# Substitutions in a minibinder directed at a Rhodobacterales flavodoxin

The target was a flavodoxin from Rhodobacterales, or possibly one domain of that protein.

Target sequence: MTCRILLDGSAGETLTVAEELAWQLGAQLHEIEAPDPETGVRAALRRKISALRPKQPGILVPDQPWHRSDLMILGTPACQSHIAPALRQWLEMRPALPDRIAFLCTSHDDDSADGVFAELESLTGRDPVAQLHLTSPEIARENWGSKIEHFLERCVIRYRHSA

The site comprised a helix bearing E19, E20 and W23, a strand running from Q28 to E31, and loops that included E33–D36 and L60–P62. The binder was a 68-residue miniprotein that faced this site with two helices.

Starting design: MSRREEAERFIAYFERQVEASGARLDLALRALRRDPSPENLAIVERVTDRIVESLARMLRRYERRFLR

Co-folded model of the target and the binder:
């Protein structure tokens, strides 16, 4: 089984969850790189320089045979009930995607991830095999075991039946 | 699972992430080659830092979970 995770994860919490999923599934973990402001003093200086020049939103998505994956997981933090901009930009380019996709969303609070999942479903044109939503408190305490277990069970069941 | 079998599983997992990391770095370097700019250099620096951090986390997790 070839599993690939693509993460729009400027936030460390989405990456933390995705690393656990990658370990459990034996998946490759990939990240979209985008020209985002960094935090801290160095980032502040770079933002000032970048603001003086017109910039085009360029994203770097690893060149992988995504459509050949047996399972693809798309991960994003919730950005005001929407997916992160770089992931949206990539999906709007209509990349070739596999039939089986699952969604990962992380958020700071207990708000619903329904908007994020609806957006992912619309942009991919896929009915996801599984959806996982975790909040900052759940991630910080690693209080995620049953949610991750149920998510993985759905990923494996749907994969086995589609042989 | 024996200690050898656990090590083989981890090494295979680690090799998969090294491959993914190499692809990320190569992509950032190609962008810098096309347009040598402070913005593209910052991307290479950020990708490099993230790769080192990610691989180190994987090693610590393996040690914690399997090598006590």
């Amino acid at each position: 089984m070839t599993c690939r995770i693509l993460l729009d994860g400027s936030a460390g919490e989405t990456l933390t969850v995705a690393e656990e999923l990658a370990w459990q599934l034996g998946a490759q973990l990939h990240e979209i790189e985008a020209p985002d402001p960094e935090t801290g003093v160095r980032a502040a200086l770079r933002r000032k320089i970048s603001a003086l020049r017109p910039k085009q939103p360029g994203i770097l998505v690893p060149d992988q045979p995504w459509h050949r994956s047996d399972l693809m997981i798309l991960g994003t933090p919730a950005c005001q009930s929407h997916i992160a901009p770089a992931l949206r930009q990539w999906l709007e380019m209509r990349p070739a995607l596999p039939d089986r996709i699952a969604f990962l969303c992380t958020s700071h609070d207990d708000d619903s991830a329904d908007g994020v999942f609806a957006e992912l479903e619309s942009l991919t044109g896929r009915d996801p095999v599984a959806q996982l939503h975790l909040t900052s408190p759940e991630i910080a305490r690693e209080n995620w075991g049953s949610k991750i277990e149920h998510f993985l069970e759905r990923c494996v069941i749907r994969y086995r039946h589609s042989a | 699972m024996s200690r050898r079998e656990e090590a083989e599983r981890f090494i295979a997992y680690f090799e998969r992430q090294v491959e993914a990391s190499g692809a990320r770095l190569d992509l950032a370097l190609r962008a810098l080659r096309r347009d040598p700019s402070p913005e593209n250099l910052a991307i290479v620096e950020r990708v490099t830092d993230r790769i080192v951090e990610s691989l180190a986390r994987m090693l610590r997790r393996y040690e914690r979970r399997f090598l006590r």

All structures and outcomes described here were computed, and none was tested by experiment. Each mutant was made from the best design so far and compared with it. Substitutions always refer to the binder.

## R57V

According to the model, R57V probably lowered affinity sharply, and it was discarded. R57, in helix 2, had formed a salt bridge with target E19. Valine is too short and apolar to replace that interaction, which may explain why the mutant could not be placed reliably on the target.

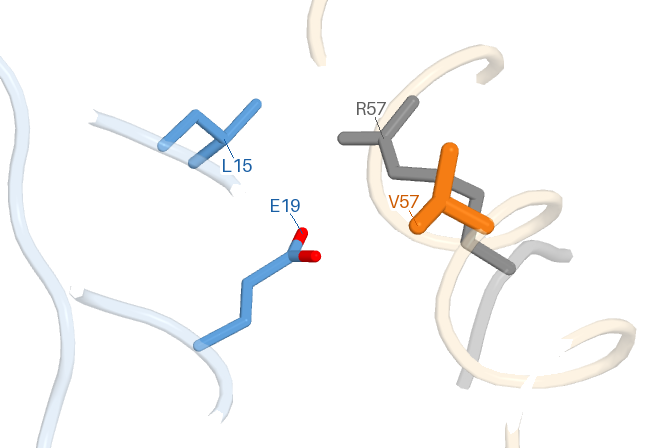
R57V beside target L15 and E19, with the old side chain in gray, the new one in orange and target residues in blue. The close-ups each come from a single predicted structure, whose polar contacts are dashed; the text counts only contacts that most of the models share.

## L27A/E45Q

L27A/E45Q was predicted to bind far more loosely than the best design so far. L27, in helix 1, had rested against target L60, V61 and P62, whereas E45, in helix 2, had no persistent partner. No dependable complex emerged. Loss of hydrophobic packing at position 27 was the likelier cause, although the substitutions were not tested separately.

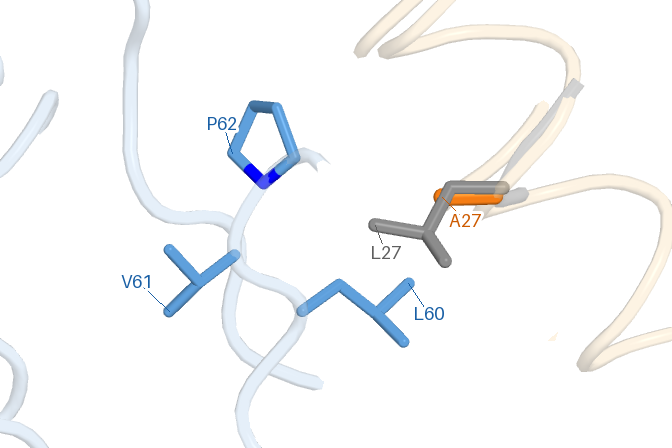
L27A with target L60, V61 and P62.

## Y13F

When Y13F was examined, predicted binding was enhanced, and this mutant became the best design so far. Both rings lay against target A22 and W23 from helix 1, so the contacts alone did not explain the gain. Removing the hydroxyl may have spared the cost of burying a polar group on an apolar surface.

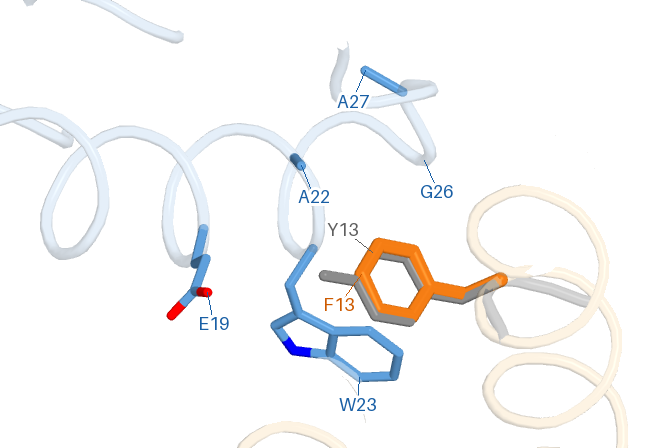
Y13F with target E19, A22, W23, G26 and A27.

## F10Y

F10Y underperformed the best design so far by a wide computed margin. Tyrosine kept the helix 1 contact with target W23, but binder R9 lost its packing and backbone hydrogen bond to that residue, and binder R16 lost a backbone hydrogen bond to target Q28. The added hydroxyl may have disturbed a close fit around the tryptophan.

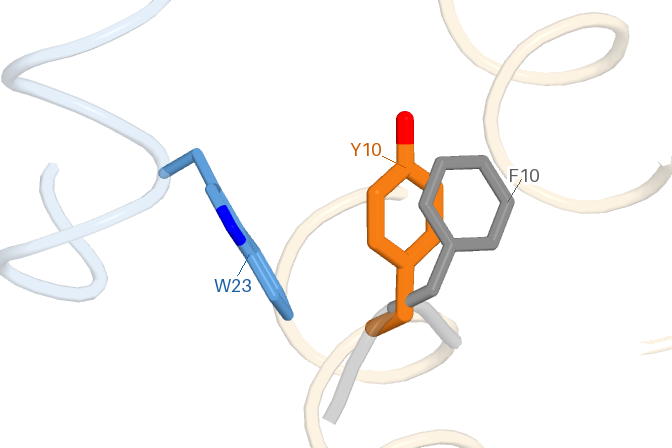
F10Y with target W23.

## F10Y/L55H

Introduced together, F10Y/L55H loosened modelled binding, though less severely than F10Y alone. Y10 again touched target W23, while position 55, in helix 2, made no lasting contact as either residue. Binder R61 exchanged its salt bridge with target E19 for packing on W23, and binder R65 lost its bridge to target E20. Any compensation by histidine was presumably indirect.

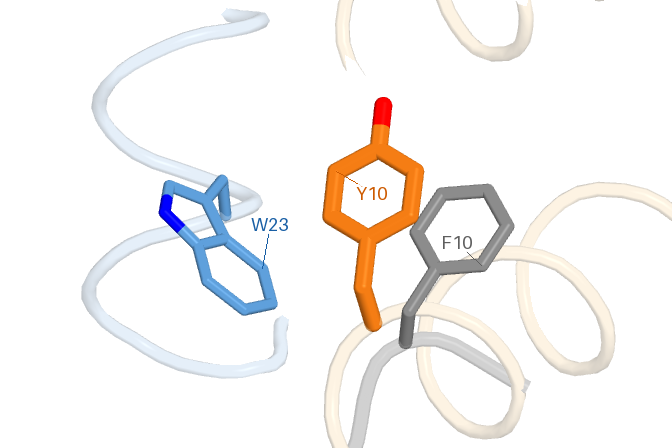
F10Y with target W23.

## Q17E/A28V

The model indicated that Q17E/A28V probably reduced affinity greatly. In helix 1, Q17 had hydrogen-bonded to the backbone of target A27 and L29, while A28 only grazed target L60. The mutant had no convincing bound arrangement. Glutamate lacks the amide donor of glutamine and brings negative charge to an acidic site, but a contribution from the bulkier valine could not be excluded.

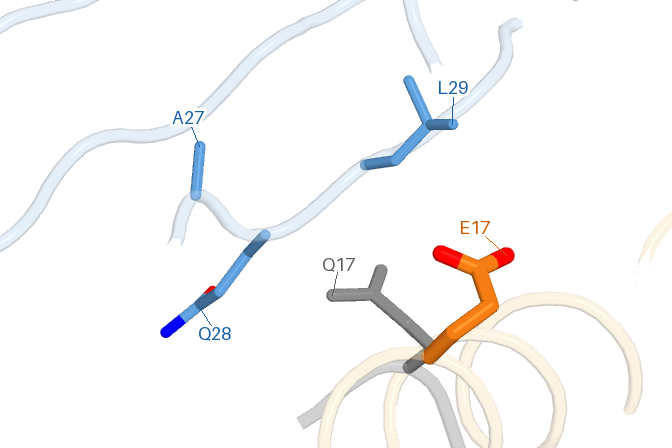
Q17E with target A27, Q28 and L29.

## R16E/R46K

R16E/R46K was expected to bind more loosely than the best design so far. Glutamate at position 16, in helix 1, still engaged target Q28 but lost the arginine's packing and hydrogen bond at target G26. In helix 2, lysine paired with target D36, giving up the arginine's salt bridge with E33 and hydrogen bond to the A34 backbone. Either loss could have been responsible.

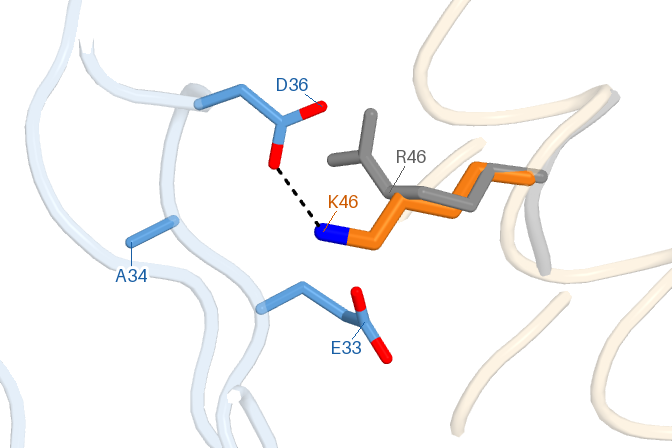
R46K with target E33, A34 and D36.

## E39I

On examining E39I, the model left binding essentially unaffected, and the substitution was not kept. E39, in helix 2, had only brushed target R46, and isoleucine found no regular partner, consistent with a peripheral position.

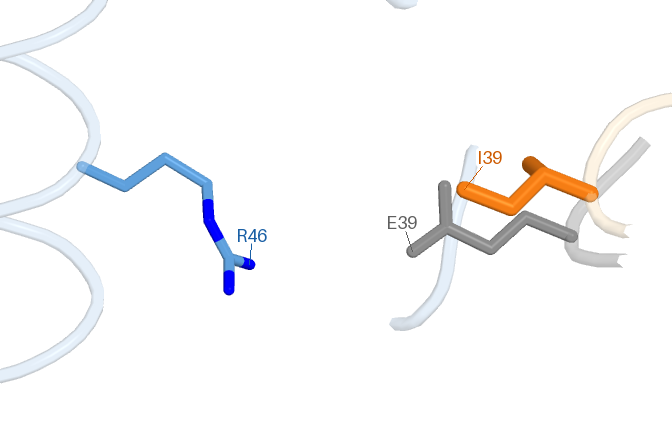
E39I with target R46.

## R50K/R61Q

R50K/R61Q roughly matched the best design so far in the prediction and was not adopted. In helix 2, position 50 traded a hydrogen bond to the backbone of target G9 for a salt bridge with target E33, while Q61 lost the bridge to target E19. The gain and losses may have cancelled, or each may have mattered little.

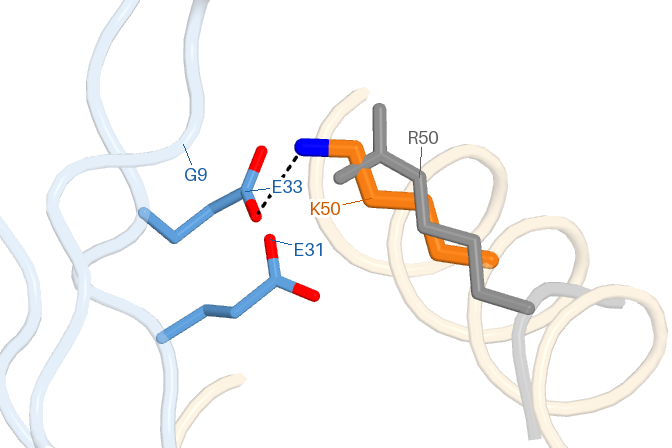
R50K with target G9, E31 and E33.

## F10M/R16H

Built into the best design so far, F10M/R16H greatly loosened predicted binding. Methionine still touched target W23 and histidine target Q28, but the contacts from position 16 to target G26 disappeared. Binder R9, Q17 and E19 also lost hydrogen bonds, to target W23, A27 and Q28 respectively, although binder R65 gained packing on W23. Helix 1 appeared less well seated, through either substitution or both.

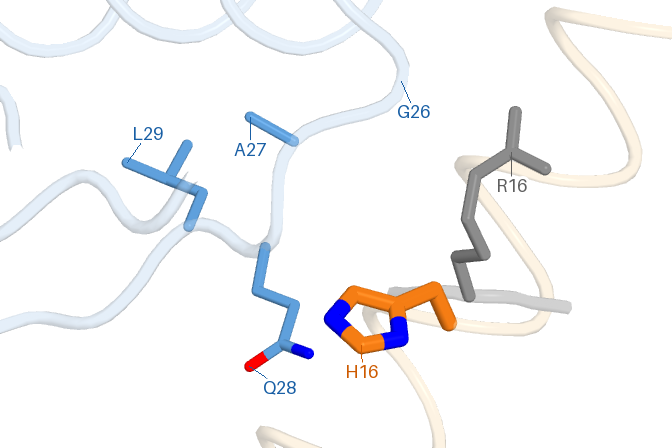
R16H with target G26, A27, Q28 and L29.

## A20V/R50K

By the model's estimate, A20V/R50K probably raised affinity, and both substitutions were carried forward. In helix 1, valine extended the alanine's packing on target Q28 to include H30. K50 again bridged to target E33 in place of the arginine's bond to G9, while binder R16 and E19 lost hydrogen bonds to target Q28. Since R50K had appeared in a neutral mutant, improved packing by valine was a plausible source of the gain, but R61Q had clouded that comparison.

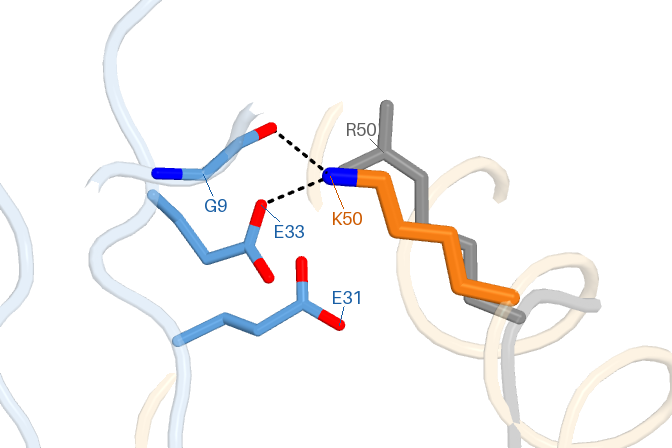
R50K with target G9, E31 and E33.

## Y62F

Y62F was predicted to be a looser binder than the best design so far. Neither ring at this helix 2 position maintained contact with the target, so the effect was presumably indirect. Binder R61 switched from target E19 to E20, binder R65 lost its bridge to E20, and binder R16 lost its hydrogen bond to target G26.

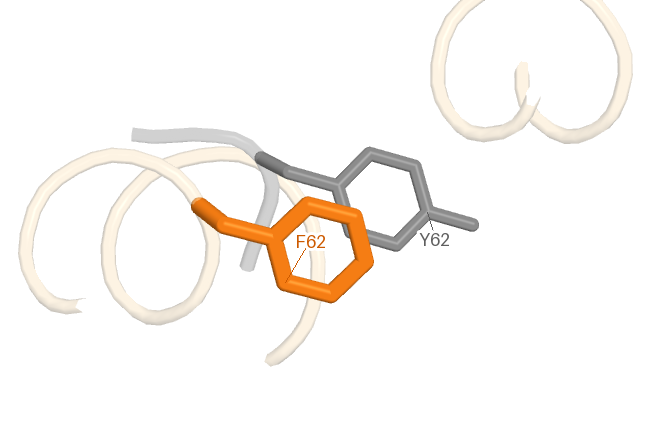
Y62F, with no target residue close enough to be drawn.

## A23Q/M58I

When A23Q/M58I was examined, computed binding was diminished. Q23, in helix 1, gained a hydrogen bond to target Q64, while position 58, in helix 2, stayed out of steady contact. Binder S54 and R61 gained polar contacts with target E19 and E20 respectively, but binder Q17 lost its bond to the target L29 backbone. That bond may have been worth more than the additions.

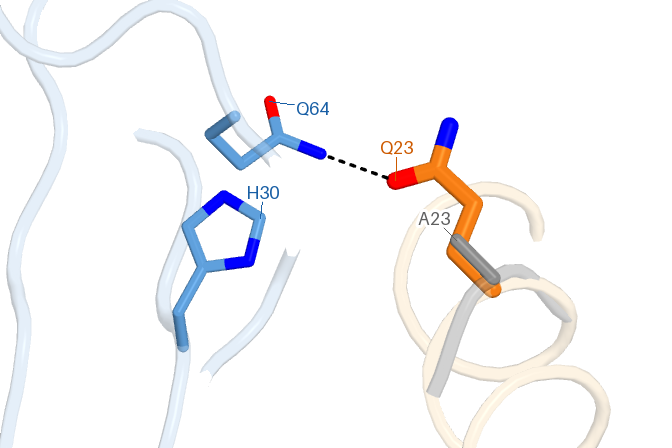
A23Q with target H30 and Q64.

## V20L

V20L fell far short of the best design so far in the prediction. Leucine kept contact with target Q28 but not H30. Binder R16 lost its hold on target G26 and Q28, and binder Q17 its bond to target L29, while binder I43 and S54 gained contacts with target A34 and E19. The longer side chain may have pushed helix 1 away from the strand.

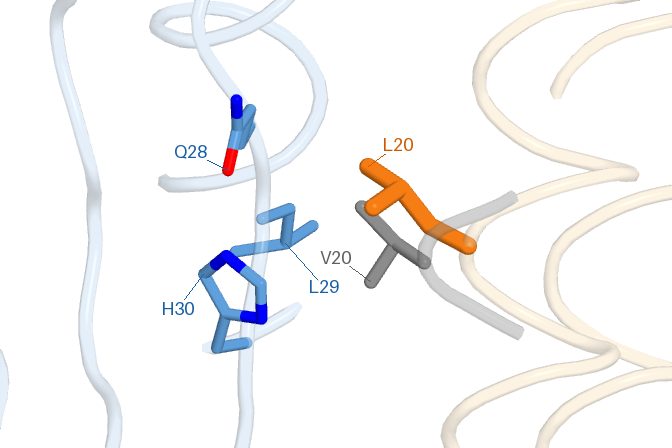
V20L with target Q28, L29 and H30.

## F10V/V20A

Once introduced, F10V/V20A markedly loosened modelled binding. V10 still touched target W23, but A20 no longer reached target H30, and binder R16 stopped packing against target Q28. Binder E19 regained its hydrogen bond to Q28, and binder L27 its contact with target P62. Both smaller side chains probably offered less packing surface, and their effects could not be separated.

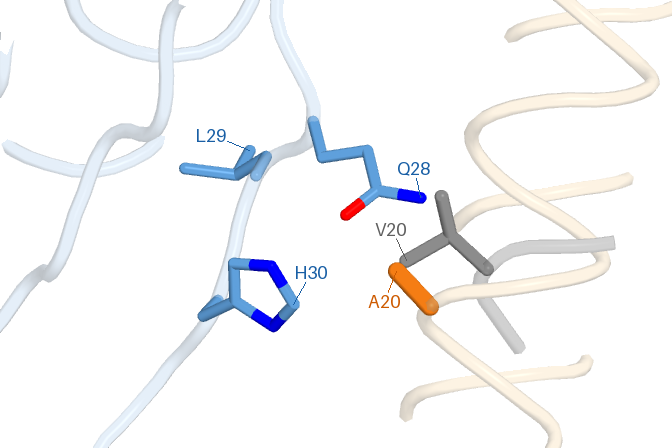
V20A with target Q28, L29 and H30.

## I43N/F66W

The model suggested that I43N/F66W probably lowered affinity steeply. In helix 2, I43 had lightly touched target P35 and L60, and asparagine grazed only L60. W66 lost the phenylalanine's packing on target W23, perhaps because the larger ring did not fit. Binder R65 moved against W23 and binder R61 gained contacts with target E19 and E20, but binder R46 lost its bond to target A34. Either substitution could have contributed.

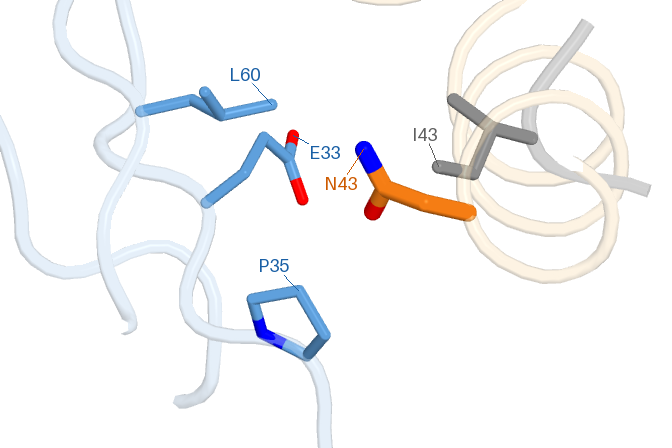
I43N with target E33, P35 and L60.

## P38F

P38F was predicted to be indistinguishable from the best design so far and was not kept. Neither residue at this helix 2 position engaged the target consistently, so the added ring apparently had nothing to pack against.

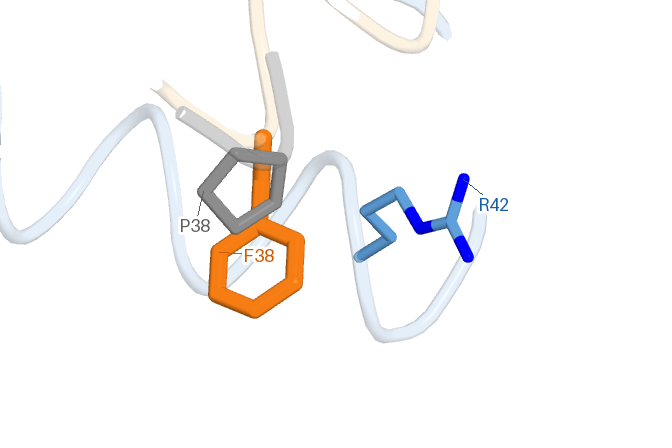
P38F with target R42.

## The resulting design and the preferences of the site

The best design overall carried Y13F/A20V/R50K. It was predicted to bind far better than the starting design, with a confidently modelled interface.

Final design: MSRREEAERFIAFFERQVEVSGARLDLALRALRRDPSPENLAIVERVTDKIVESLARMLRRYERRFLR

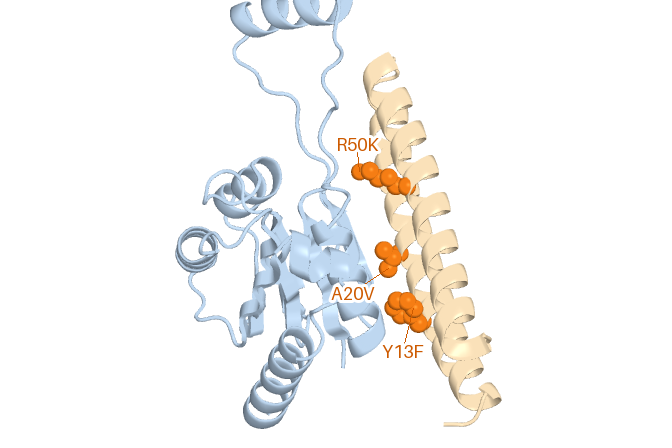
The final complex, with the target in pale blue, the binder in pale orange and the side chains that differ from the start as orange spheres.

The predictions favored phenylalanine at binder positions 10, 13 and 66 around target W23, with R9 alongside. Along the target strand and its preceding loop, they favored backbone hydrogen bonds from binder R16 and Q17, together with V20, which reached both Q28 and H30 where alanine and leucine did not. Binder L27 and A31 supplied apolar packing at target L60.

The acidic parts of the site were met by basic side chains: binder R24, R46 and K50 at target E33, R57 and R61 at E19, and R65 at E20. Of these, only R57 was tested alone. The predictions argued against replacing it with valine, placing tyrosine at position 10 or 13, lengthening V20, or removing the hydroxyl of Y62. Less certainly, because the evidence came from paired substitutions, they disfavored glutamate at position 16 or 17, a shortened L27 and an enlarged F66.